# Side-chain changes in a minibinder against a bacterial deaminase-reductase domain protein

A loop tryptophan, next to a proline, is the landmark of this binding site. The target is a bifunctional deaminase-reductase C-terminal domain-containing protein from unclassified Acidobacteriota, and the binder has 75 residues and three helices. All structures and binding effects here are computational predictions, not experimental measurements.

Target sequence: MRSSTSNPHPIFLEEWRAFVAKKEAEAVSAALWPLTTETDEHPIDAVAIGNDWTRKLFGGDFYLSPPSGADLPSTSLVFVQSRDGNTGASNPSTLGAGDTDKHLIYEGLSRVAADAVMAGAQTVRGGKIVLSTWHPELVALRASLGLARHPIQIVATLRGMPFDDSLMLNLPDLRVVLLTIPSWLALMHDQLVSRPWVTPVLMDTPADLAGAFRQLRRLGIERISCIGGRTLARQLIDAGLIQNLYLTTSPKAGGEPGTPLYPTPIHAPVVVRKHGTGPETGVTFEELDLRPIRPSSPT

Starting binder: MTYYDKVFEKAKEQIEEYLKKHPESLEDFIKYLRDKIKGYKKFVKEHPEYKERSKELKKMIKKLEKFLKELEKLR

In silico complex, binder last:
Amino acid sequence: MRSSTSNPHPIFLEEWRAFVAKKEAEAVSAALWPLTTETDEHPIDAVAIGNDWTRKLFGGDFYLSPPSGADLPSTSLVFVQSRDGNTGASNPSTLGAGDTDKHLIYEGLSRVAADAVMAGAQTVRGGKIVLSTWHPELVALRASLGLARHPIQIVATLRGMPFDDSLMLNLPDLRVVLLTIPSWLALMHDQLVSRPWVTPVLMDTPADLAGAFRQLRRLGIERISCIGGRTLARQLIDAGLIQNLYLTTSPKAGGEPGTPLYPTPIHAPVVVRKHGTGPETGVTFEELDLRPIRPSSPT
Amino acid sequence: MTYYDKVFEKAKEQIEEYLKKHPESLEDFIKYLRDKIKGYKKFVKEHPEYKERSKELKKMIKKLEKFLKELEKLR
Repeated sequence: MRSSTSNPHPIFLEEWRAFVAKKEAEAVSAALWPLTTETDEHPIDAVAIGNDWTRKLFGGDFYLSPPSGADLPSTSLVFVQSRDGNTGASNPSTLGAGDTDKHLIYEGLSRVAADAVMAGAQTVRGGKIVLSTWHPELVALRASLGLARHPIQIVATLRGMPFDDSLMLNLPDLRVVLLTIPSWLALMHDQLVSRPWVTPVLMDTPADLAGAFRQLRRLGIERISCIGGRTLARQLIDAGLIQNLYLTTSPKAGGEPGTPLYPTPIHAPVVVRKHGTGPETGVTFEELDLRPIRPSSPT
Repeated sequence: MTYYDKVFEKAKEQIEEYLKKHPESLEDFIKYLRDKIKGYKKFVKEHPEYKERSKELKKMIKKLEKFLKELEKLR
């Protein structure tokens, strides 16, 4: 450990301002292309949201999954895969899904109404990452829903992690949750007591992910957007904690061979299927209904 | 009820449940609460520019101090 006597609360304001400026510039400079609709079937009790901008590009409303009951969040996964079905890449954007997926689906549909965004520690560690909405139209839509500017950041970590090299852990205006196990909590004690914006939530080590998710619900987290990685995503699917999957398929072959999202085909209804247009022709967006109580046709 | 109100209530419940099974840990949690109160007070003092966060933390500090007194009575 570096000298403990010289490290007050690191607050990464300059890094934050640079990160925000970059994200906002990327969002406003992106050329987005309307999706065309093949299938768009939603439960009668789904909540429709959107504004003129999202409706024009998406070809309809965003439909929120029904609540997962009183004691669990409603949780979505969002992933990109290559034409070959591989999700493995150092940067998912290299799989070739394009800017409409990045800003309308990944940032928009999956996240705009989320109370929290969840990622594994490997996604967050040592990175300049805050998971939010950046496009002005999505920021406006989120505000109109009465939600905080930035969702709660949930990091799943079983091994602990250093806090002083990750942007999201050093920003007092964010709310961060560390989903961890008791054996690692003591190692993070000094870092936690100095960072009031970081809250530990203890996972039961025997894979009681549902218990951990009930704790998240008790913190007021009703909707979660989970970006993975694959190991976390598979664990959540196996635990029955995922309501739906937003899956974008690129027309390009690529990604690490043998890296599908899930080891076997997911037999779930496809309730939305839409297609990219213009330069994004060949990109396919799907929503799969993974709710445990409706394993067949939901319409 | 705010997010930090929910954070406090959850932490209190977890500590109380753990102490029922492990009463020998009482002094560890007393130290933990003292350290947490100290860290939160330090933040509020040193970072007045975070006005809204400080307002919520002052509320949480009061709740933590009350809970700490409850644990100290169990000694």

The tryptophan is target W197, which, with P196 and P172, meets the binder's second and third helices. The second helix also passes target H189, while the first lies along target R218 and L219. Each round changes the reference, meaning the best design so far.

## Round 1: H47F

Binder H47, in a loop, rests against target I11. The H47F variant's predicted binding falls far short of the reference. No reliable bound arrangement emerges, so contacts cannot explain the loss. H47 stays.

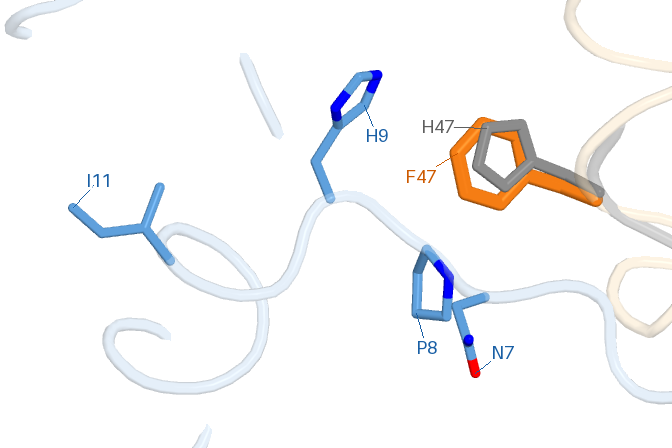
H47F near target N7, P8, H9 and I11, with the old side chain gray, the new one orange and target residues blue. Only one of the repeated predictions is pictured each time, with dashes for its possible hydrogen bonds; the text counts only contacts that most of the models share.

## Round 2: V7I

Binder V7, in the first helix, touches target T199 and L219. In the V7I variant, predicted recognition is poorer. Isoleucine keeps these partners, but binder K10 leaves target L219 and sits near the likewise positive R218. The extra bulk may disturb neighboring packing, and V7 stays.

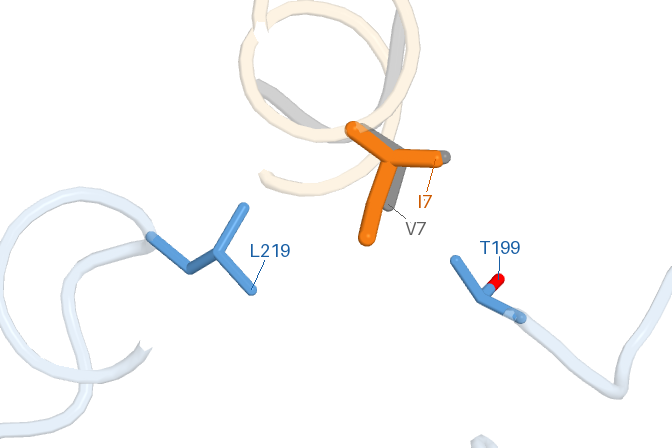
V7I with target T199 and L219.

## Round 3: K6S

Binder K6, also in the first helix, leans on target L219. With K6S, the binder is expected to bind far less avidly. Serine still reaches L219, but binder K10 again approaches target R218, so charge repulsion may contribute. K6 is retained.

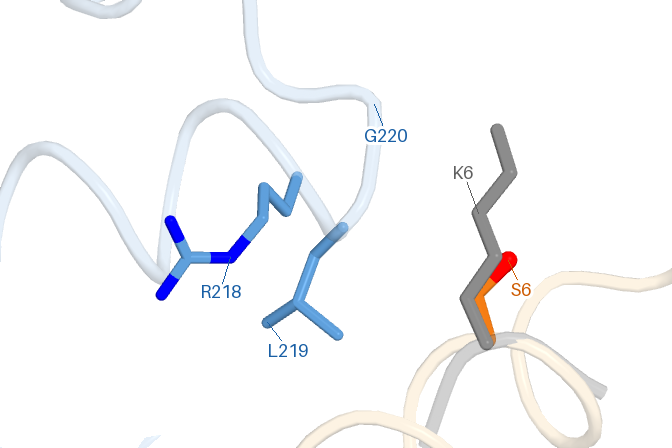
K6S with target R218, L219 and G220.

## Round 4: K10F

Binder K10 itself lies against target V201 and L219. The K10F variant's modelled binding outperforms the reference. Phenylalanine keeps these contacts and adds target Q215, although binder K6 loses target L219. An uncharged, nonpolar side chain probably suits this greasy patch beside an arginine. K10F is carried forward.

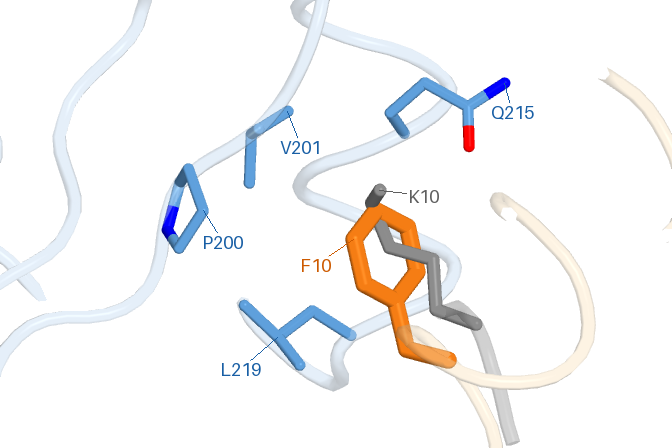
K10F with target P200, V201, Q215 and L219.

## Round 5: Y3I

Binder Y3, early in the first helix, covers target I152 and R175. In the Y3I variant, computed recognition is far poorer. Isoleucine only grazes these residues and target L219, suggesting that the ring's reach matters. A hydrogen bond gained between binder R53 and the target L174 backbone does not compensate. Y3 stays.

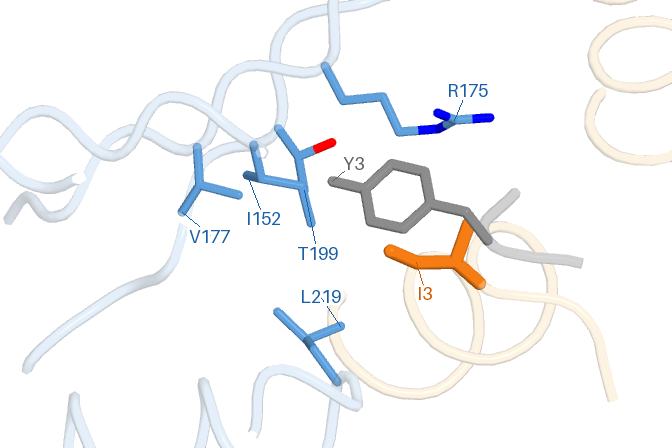
Y3I with target I152, R175 and L219.

## Round 6: Q14M

Binder Q14, in the first helix, touches target L202 and hydrogen-bonds to its backbone. With Q14M, the binder is predicted to bind much as before. Methionine keeps the contact without the hydrogen bond, which may therefore add little net benefit. The reference keeps Q14.

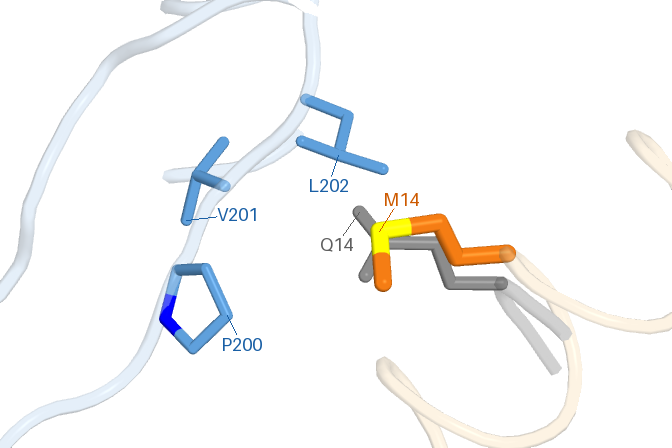
Q14M with target P200, V201 and L202.

## Round 7: D28Y

Binder D28, in the second helix, has no lasting contact with the target. The D28Y variant's predicted binding surpasses the reference. Tyrosine reaches A186 on a target helix, plausibly burying surface that the short aspartate cannot. D28Y joins the reference.

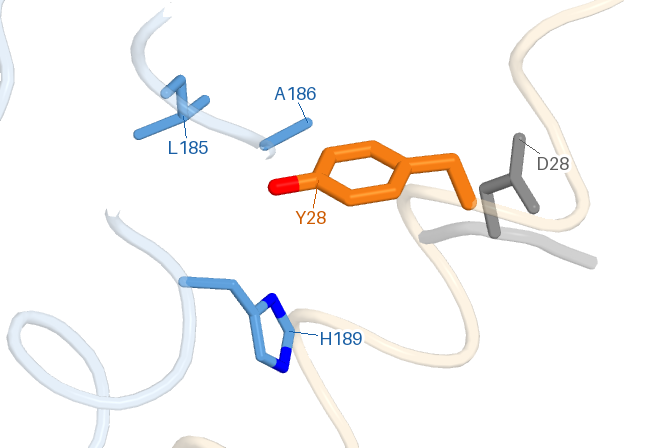
D28Y with target L185, A186 and H189.

## Round 8: D35E

Binder D35, further along that helix, hydrogen-bonds to target H189 and nestles against it and V193. In the D35E variant, modelled recognition is poorer. Glutamate holds H189 but loses V193 and approaches target D190. Its extra length probably brings the negative charges too close. D35 stays.

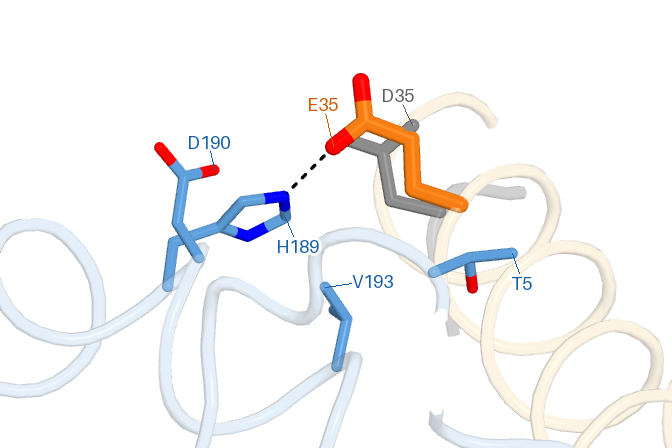
D35E with target T5, H189, D190 and V193.

## Round 9: K21Y

Binder K21, late in the first helix, forms a salt bridge with target D204. With K21Y, the binder is expected to bind less avidly. Tyrosine finds no stable partner, and binder Q14 loses a hydrogen bond to the target P200 backbone. Losing the charge pair is a likely cause, and K21 remains.

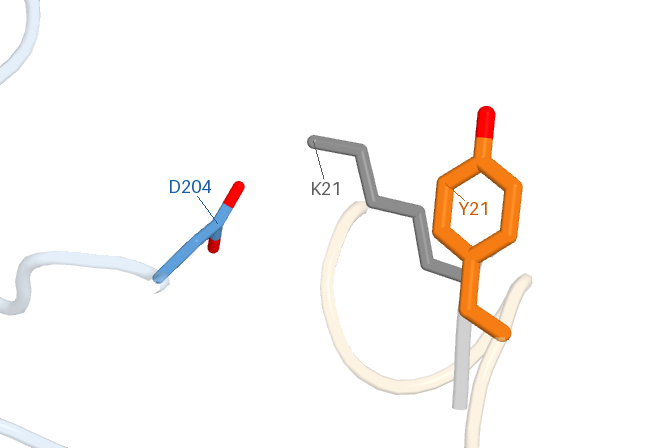
K21Y with target D204.

## Round 10: K36F

Binder K36, in the second helix, only brushes target V193. The K36F variant's computed binding underperforms the reference. Phenylalanine engages target H189, L192 and V193, but binder Q14, Y18 and K21 lose their respective links to target P200, P182 and D204. The local gain seems to come at the first helix's expense. K36 stays.

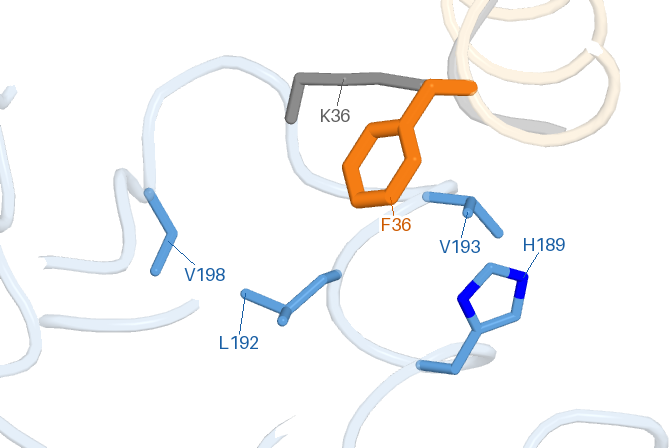
K36F with target H189, L192, V193 and V198.

## Round 11: R53F

Binder R53, in the third helix, makes glancing contact with target P172 and W197. In the R53F variant, predicted recognition improves. Phenylalanine settles against target P172, P196 and W197, though binder Y50 loses target D173. These proline and tryptophan rings likely prefer a nonpolar neighbor to a charged one. R53F is carried forward.

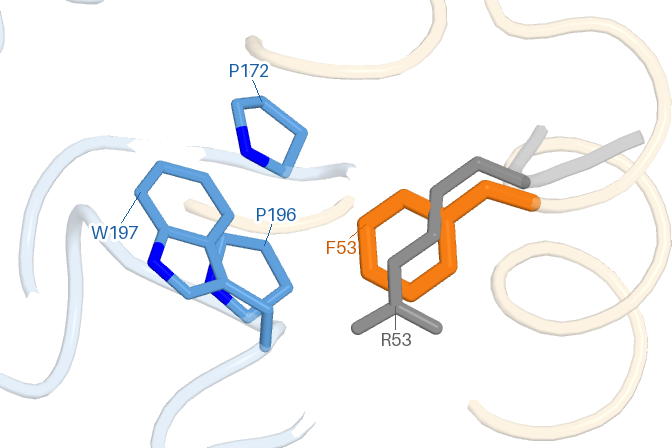
R53F with target P172, P196 and W197.

## Round 12: D35E

In the reference that now carries F53, binder D35 still engages target H189 and V193. With D35E, the binder is predicted to bind less avidly. Glutamate again nears target D190, supporting the repulsion argument, while binder Y28 and Y32 lose target A186 and V193, respectively. D35 is retained.

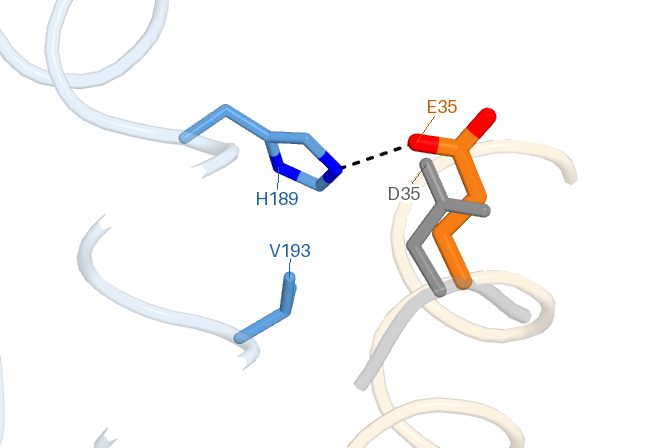
D35E with target H189 and V193.

## Round 13: F53M

Binder F53 sits against target P172, P196 and W197. The F53M variant's modelled binding roughly parallels the reference. Methionine keeps P172 and W197, suggesting that nonpolar bulk matters more here than aromaticity. The reference keeps F53.

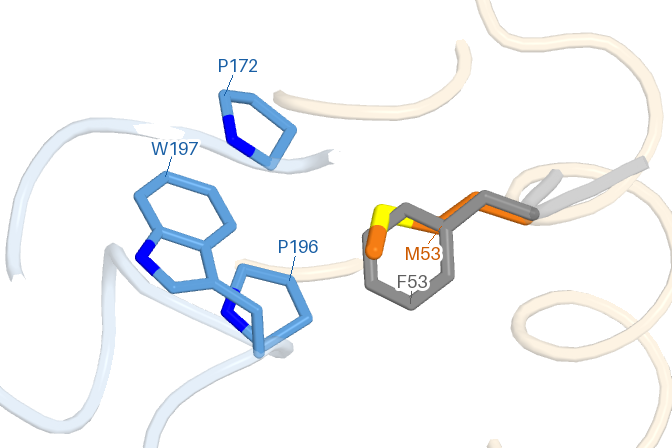
F53M with target P172, P196 and W197.

## Round 14: D35Y

Binder D35 lies over target V193 and hydrogen-bonds to H189. In the D35Y variant, computed recognition is poorer. Tyrosine keeps V193 but bonds to target D190 instead, while binder Q14 and Y18 lose target L202 and P182, respectively. The large ring may shift how the binder sits. D35 stays.

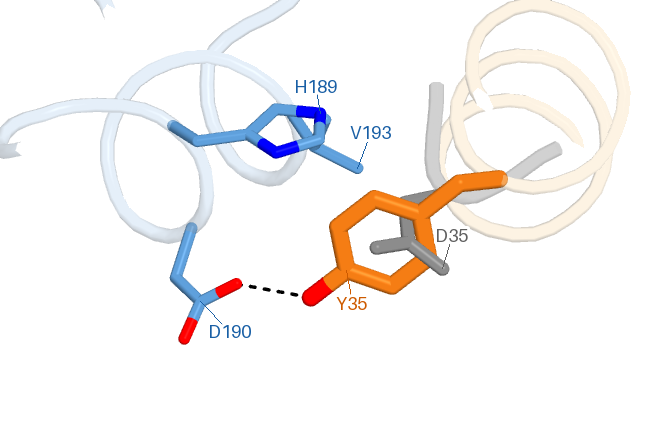
D35Y with target H189, D190 and V193.

## Round 15: F10V

Binder F10, in the first helix, contacts target V201, Q215 and L219. With F10V, the binder is expected to bind more avidly. Valine meets target R218 and L219, and binder K6 regains L219, although binder F53 loses target P172. A compact side chain may keep the nonpolar advantage over lysine while fitting more easily. F10V is carried forward.

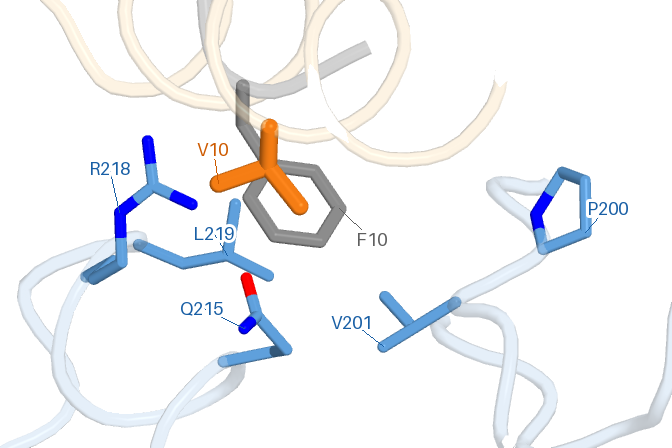
F10V with target V201, Q215, R218 and L219.

## Round 16: D35G

Binder D35 still touches target V193 and hydrogen-bonds to H189. The D35G variant's predicted binding about matches the reference. Glycine scarcely reaches either residue, binder Y28 loses a hydrogen bond to target H189, and binder Y32 loses target V193. Avoiding a longer side chain apparently matters more here than keeping aspartate's contacts. D35 remains.

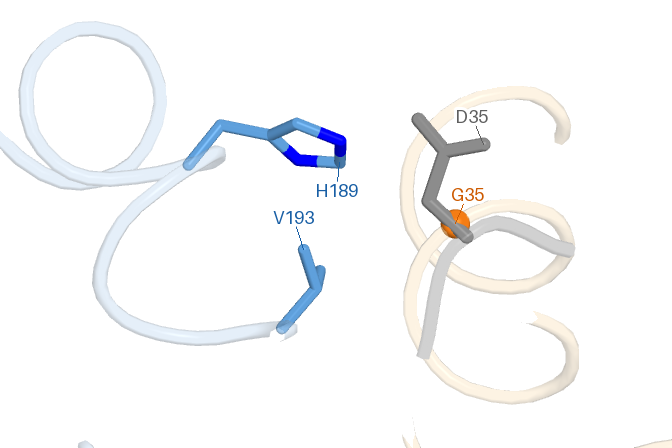
D35G with target H189 and V193.

## The best design: K10V+D28Y+R53F

The round 15 variant ranks highest, with predicted binding far better than the start and a confidently modelled interface.

Final binder: MTYYDKVFEVAKEQIEEYLKKHPESLEYFIKYLRDKIKGYKKFVKEHPEYKEFSKELKKMIKKLEKFLKELEKLR

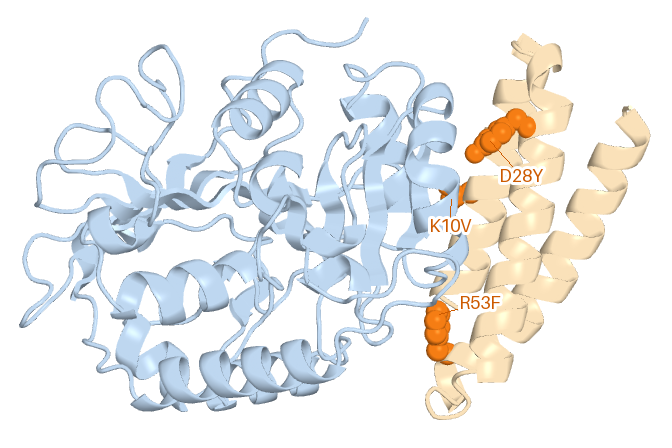
The final complex, with the target pale blue, the binder pale orange and the K10V+D28Y+R53F side chains as orange spheres.

## What this target wants from a binder

On the binder's first helix, the predictions favor tyrosine at position 3 against target I152 and R175, and lysine at 6 with compact valines at 7 and 10 around target L219. They also favor lysine at 21, opposite target D204.

Further along, they favor tyrosine at binder position 28 beside target A186, histidine at 47 against target I11, and a sizable nonpolar residue at 53, phenylalanine or methionine, against target W197. Binder position 14 accepts glutamine or methionine, and 35 accepts aspartate or glycine.

The predictions disfavor positive charge at binder position 10 near target R218, longer side chains at 35 near target D190, and phenylalanine at binder positions 36 or 47. Added bulk appears to help where it fills a gap without loosening the rest of the interface.